Nanobody variants against a molybdopterin synthase sulfur carrier subunit

Target, the sulfur carrier subunit from Acidobacteriota: MSVTVFLSGHLKTFSNGDLEVPVVGEFANVGEALDSLWKIHPALRDRVLNEQGEIRTHVNIFAGTDDVKRLKGLQTRIDPGIELHIFNAVSGG

Starting nanobody (VHH): QLQLVESGGGLVQAGGSMRLSCAASRNIAYFLMGWHRQAPGKQRELVAKILLRSTKYADSVKGRFTISRDNTKNTVYLQMNSLKVEDTAVYYCAAFDPGEGQDYWGQGTQVTVSS

Predicted complex (target, then binder):
């Protein structure tokens, strides 16, 4: 299956300038798709996940239009062809 | 802050079409935008939402309604075709800013579908 990962512009330097990263494999959930993303761009992992392997509080990941924090987080099931969107909060207020 | 102003509602005959617009007061290109509706005596329900190229629709409107956006105008649209009496409701534009974690709502626009 193919999953496309879209990154907010603040993550651009951690993906060598790529804001749209296709990952290919068999993924049961968001976490498995992200594991493949880290193999392509290892510098992204620490910007998205904390030391416990959890999504950072200032990071949101959308599976399609659904925020995975309101679902099962990294265990959220995904379908072939879904878009994952990773946002990094930048608000000072 | 973000302000959302809906327009385009009104009276339409069953089987007809109508397009709603939601004008945002600033850039919404990376916001999760959506349309919700509330019929008399019912709970507000999601109709459609859009994030970049991803869309999702309520089952009751799939194939009849289309959400779209024009980021150069900071505007989101809901094209409603093959309208039914049960589509009668107040339609609300909603925005979620994932950067701030903030939800925003418009004032609503009435859509009335007559038989």

The site comprised target strand residues F6, N60, F62, E83, H85, F87 and N88, loop residues S8, G64 to D66, A89 and V90, and helical H10. The starting nanobody, the first lead, met this aromatic and partly acidic surface mainly through CDR2. All structures and binding outcomes here were predicted by computer, and none was measured. Numbering is sequential along each chain, with no antibody scheme, and every substitution was in the nanobody.

Mutant 1. L51D/E100L replaced a CDR2 leucine packed against target F62, H85 and F87, and a CDR3 glutamate that grazed target S91. The mutant was predicted to bind far worse than the start. No reliable pose emerged. A carboxylate among aromatic rings was probably costly, though neither substitution was tested alone.

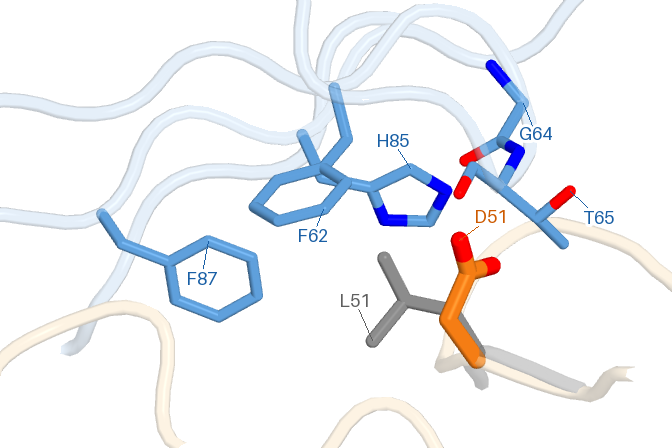
L51D laid onto the starting pose near target F62, H85 and F87, with the old side chain gray, the new one orange and target residues blue. Here and below, any dashes link polar atoms that lie close in one sampled model; some don't hold up in repeat predictions, and the text doesn't count them.

Mutant 2. K56E/E100R reversed two charges, at a CDR2 lysine salt-bridged to target D66 and at the glutamate near target S91. The modelled interaction got weaker. E56 only brushed target T65, and R100 target V90. The lost salt bridge may have contributed, but its share was not isolated.

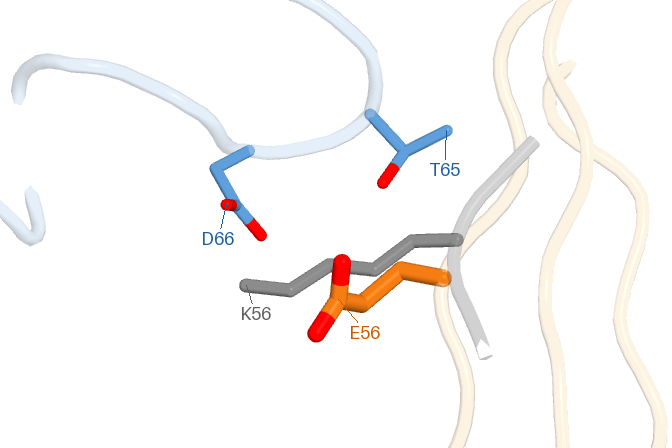
K56E beside target T65 and D66.

Mutant 3. K56D/P98I/Q102V changed the same lysine, a CDR3 proline resting on target F62 and F87, and a glutamine without steady contact. Predicted binding stayed about level, and the start remained the current lead. The salt bridge disappeared and V102 stayed unengaged, while I98 kept both rings and added target N60. Either extra packing offset the loss, or the bridge mattered little.

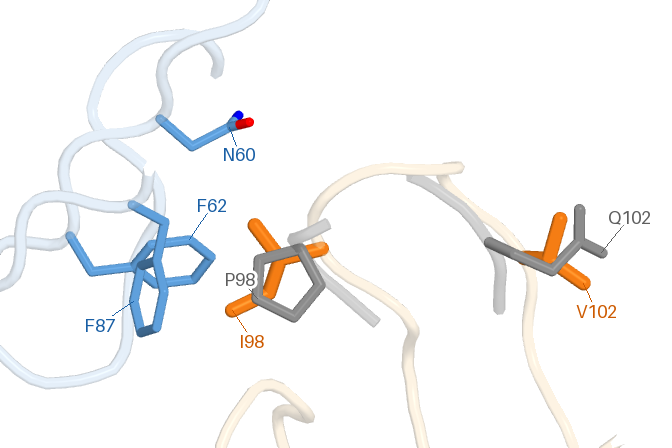
P98I/Q102V with target N60, F62 and F87.

Mutant 4. L52R/F96Y/E100R altered a CDR2 leucine lying on target F6 and H85, a CDR3 phenylalanine on target F62, and the peripheral glutamate. A predicted gain made this the current lead. R52 and Y96 kept their predecessors' partners and R100 had no steady contact, so the contacts did not explain the gain. More polar side chains may have suited partly exposed positions.

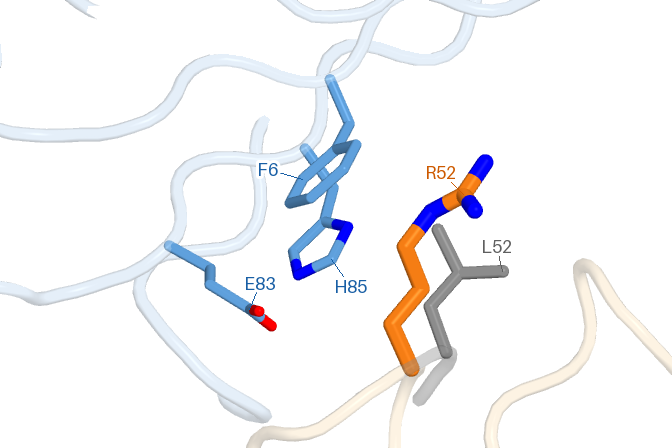
L52R near target F6, E83 and H85.

Mutant 5. R53T replaced a CDR2 arginine that held target E83 through a salt bridge and a backbone hydrogen bond. The prediction hardly moved, and the substitution was not kept. T53 retained the backbone bond and added one from its hydroxyl, while nanobody R52 took over the salt bridge, which probably compensated.

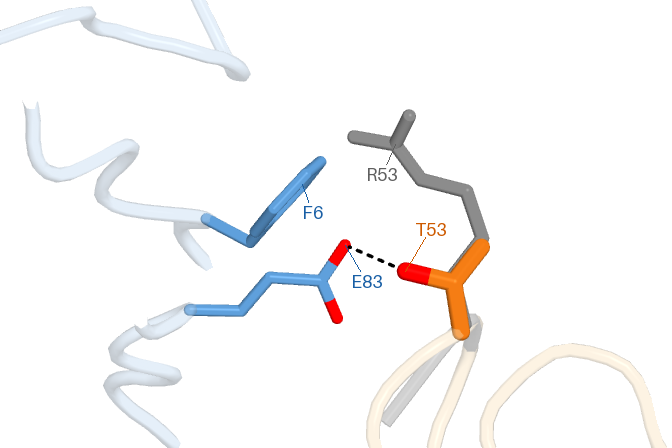
R53T with target F6 and E83.

Mutant 6. Y30F/G99R changed a CDR1 tyrosine skimming target F87 and a CDR3 glycine in faint contact with target A89 and V90. It was predicted to bind better and became the current lead. F30 remained marginal, whereas R99 lay against target F87 and formed a backbone-to-backbone hydrogen bond with target V90. These contacts offered a plausible reason, although the two substitutions were not separated.

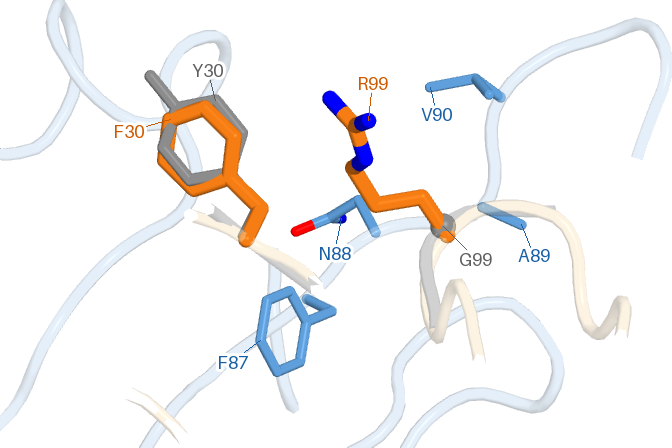
Y30F/G99R with target F87, N88, A89 and V90.

Mutant 7. R99L exchanged the arginine that had just engaged target F87 and V90. The modelled interaction got stronger, and this mutant was carried forward as the current lead. L99 preserved both the packing and the backbone bond. That bond needed no charged side chain, and a compact hydrophobe likely suited the phenyl ring better.

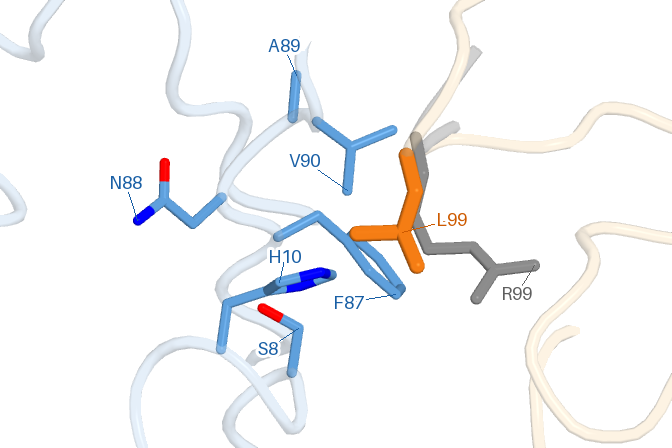
R99L among target H10, F87, A89 and V90.

Mutant 8. L32F/K56L enlarged a CDR1 leucine resting on target T65 and removed the lysine paired with target D66. The result was a large predicted loss. F32 additionally reached target F62 and F87, but L56 made only glancing contacts, nanobody L51 lost target F62, and nanobody R52 lost target E83. The bulky ring may have crowded CDR2 just as the salt bridge was removed.

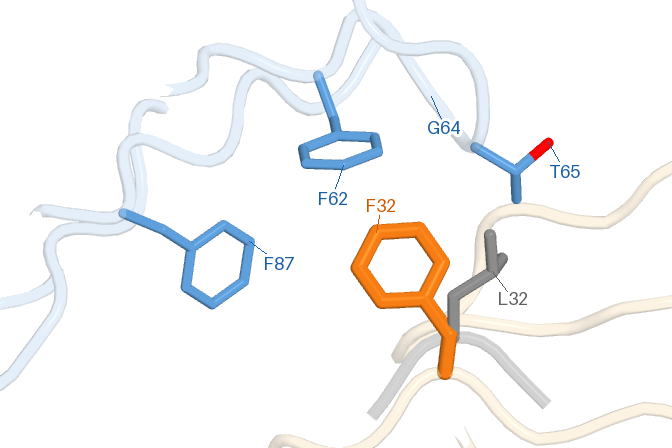
L32F near target F62, T65 and F87.

Mutant 9. R52L/S54G replaced the arginine lying against target F6 and E83, and a CDR2 serine that touched target G64 and hydrogen-bonded twice to E83. This pair was predicted to bind worse than the current lead. L52 contacted target F6, E83 and H85, but G54 kept neither hydrogen bond. Poorer polar complementarity at either position could have been responsible.

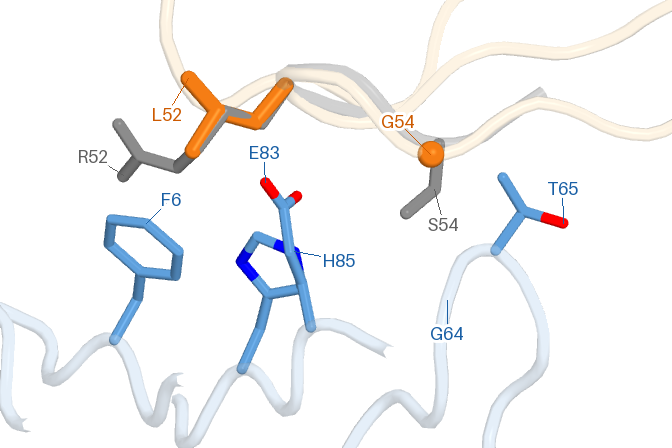
R52L/S54G with target F6, G64, E83 and H85.

Mutant 10. R52L alone removed the arginine from target F6 and E83. The modelled interaction weakened. L52 settled on target F6 and H85, and nanobody S54 lost its backbone bond to target E83. New contacts from nanobody F30 to target F6 and from nanobody R53 to target E20 did not compensate. A nonpolar side chain was perhaps a poor neighbour for acidic E83.

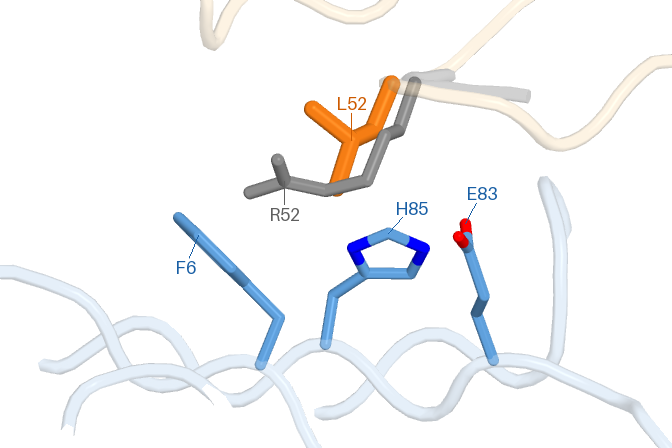
R52L beside target F6, E83 and H85.

Mutant 11. R52L/Y96F combined that substitution with removal of the hydroxyl from the tyrosine on target F62. The predicted loss was large. L52 again met target F6 and H85, and F96 still met F62. Because R52L alone cost less, the hydroxyl appeared to help, at least in this background, though the contacts did not show how.

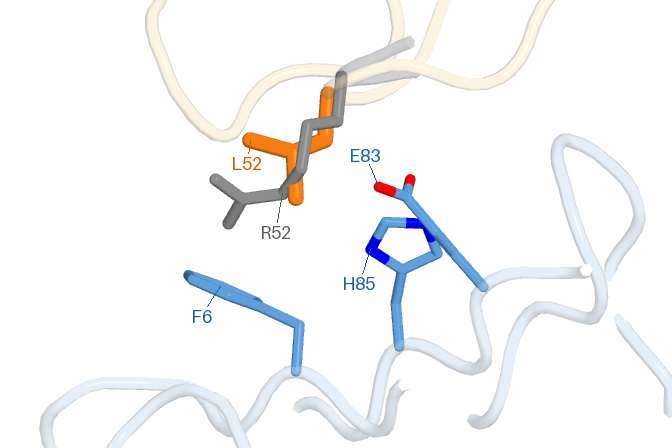
The R52L substitution of this pair, with target F6, E83 and H85.

Mutant 12. P98Y/R100Y placed tyrosines at the proline on target F62 and F87 and at the arginine that, in the current lead, leaned on target V90. Binding was predicted to be worse. Both tyrosines kept those partners, and Y100 also reached target G93. Contacts alone gave no explanation, but losing proline's rigidity or adding bulk may have unsettled CDR3.

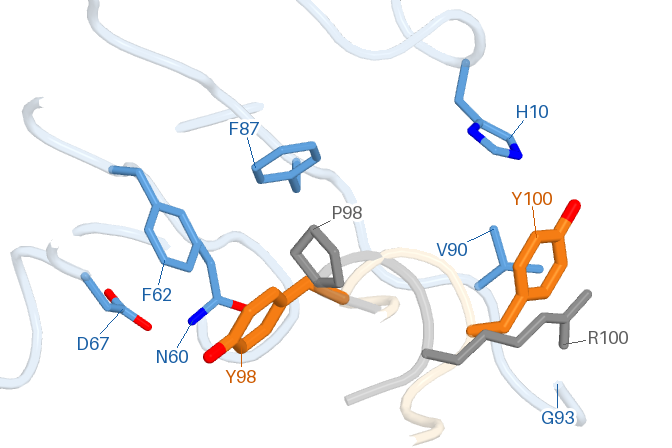
P98Y/R100Y with target F62, F87, V90 and G93.

Mutant 13. L99T/R100E changed the leucine on target F87 and the neighbouring arginine on target V90. A predicted loss followed. T99 kept the packing and the backbone bond, while E100 had no lasting contact. Threonine's smaller nonpolar surface, the lost packing at position 100, or both could have accounted for it.

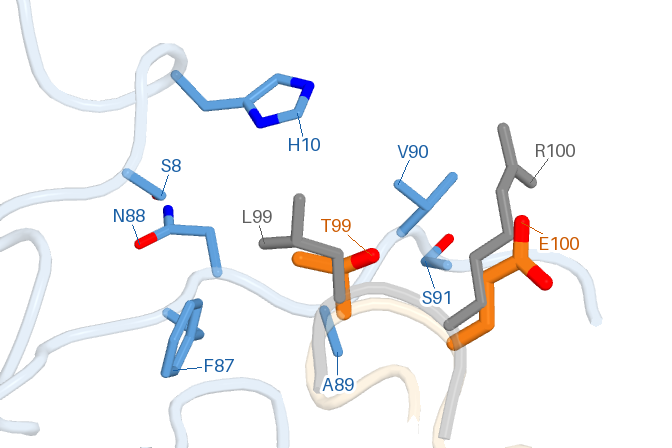
L99T/R100E near target F87, V90 and S91.

Mutant 14. R52V/T55S replaced the arginine on target F6 and E83 and a CDR2 threonine that scarcely reached target T65. The modelled interaction got much weaker. S55 stayed marginal, V52 packed only against target H85, and nanobody R53 and S54 both lost their backbone bonds to target E83. Beta-branched valine may have distorted the loop, although T55S could not be excluded.

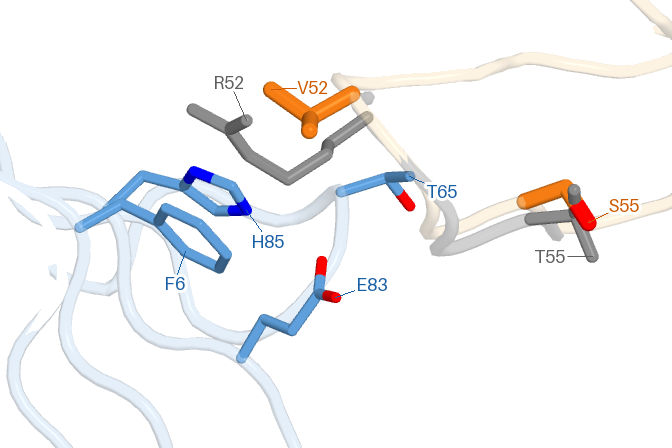
R52V/T55S with target F6, T65, E83 and H85.

Mutant 15. R52L/K56D removed two positive charges from CDR2, one beside target F6 and E83 and the other paired with target D66. It was predicted to bind worse. L52 behaved as it had alone, and D56 sat close to the like charge of target D66. The loss resembled that from R52L alone, suggesting that the K56 salt bridge was not decisive.

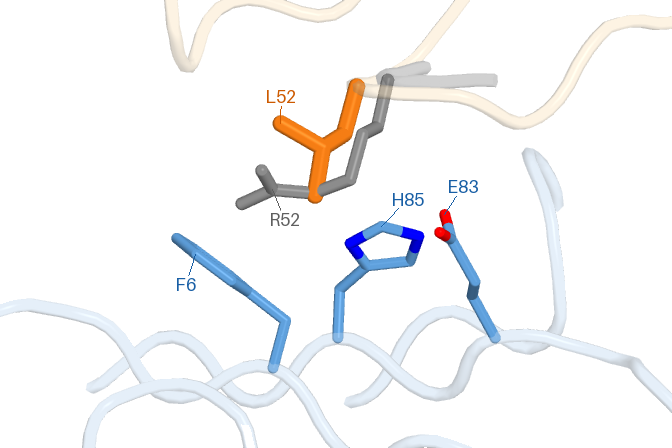
R52L in this double mutant, near target F6, E83 and H85.

Mutant 16. R52G deleted the side chain that lay against target F6 and E83. Predicted binding was essentially unchanged, and the current lead stood. G52 only grazed target E83 and H85, and nanobody S54 lost its backbone bond to E83, so neither that bond nor arginine's packing seemed essential. Arginine's advantage may have lain in avoiding an aliphatic side chain here, or glycine's flexibility may have compensated.

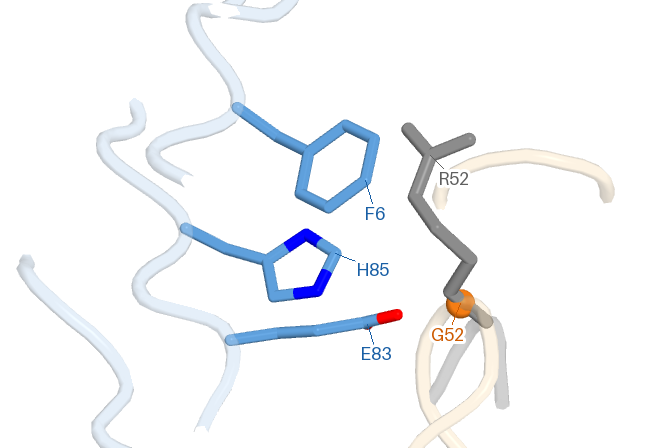
R52G with target F6, E83 and H85.

The best design overall was mutant 7, which carried Y30F/L52R/F96Y/G99L/E100R and was predicted to bind far better than the start, with a confidently modelled interface.

Final sequence: QLQLVESGGGLVQAGGSMRLSCAASRNIAFFLMGWHRQAPGKQRELVAKILRRSTKYADSVKGRFTISRDNTKNTVYLQMNSLKVEDTAVYYCAAYDPLRGQDYWGQGTQVTVSS

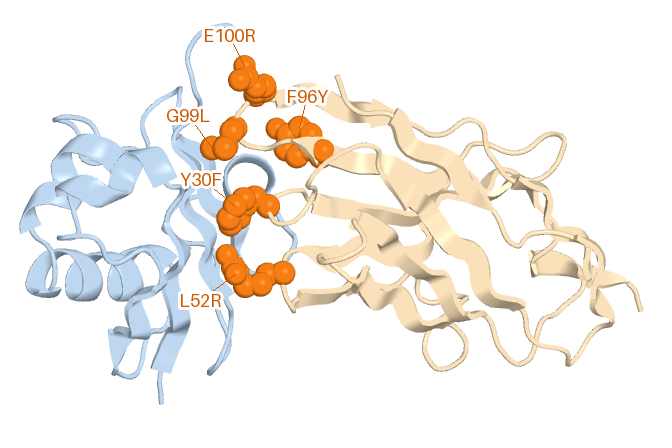
The final complex, with the target pale blue, the nanobody pale orange and side chains that differ from the start as orange spheres.

The predictions favored a binder that covered target F62 and F87 with moderately sized nonpolar side chains, supplied by L51, P98 and L99. The clearest preferences in CDR3 were leucine over arginine at 99, where the backbone also bonded to target V90, and tyrosine over phenylalanine at 96. Nanobody R100 added packing on target V90, though its contribution was never isolated.

Around target E83, the predictions favored a polar CDR2, with arginine or glycine at 52, a hydrogen-bond donor such as arginine or threonine at 53, and serine retained at 54. Nanobody L32 and K49 rested on target T65, while K49 and K56 paired with target D66, the K56 bridge appearing dispensable in some settings. The clearest things to avoid were leucine at 52 and, alongside it, loss of the hydroxyl at 96. Aspartate at 51, phenylalanine at 32 and valine at 52 each accompanied a large predicted loss, but only in company with a second substitution.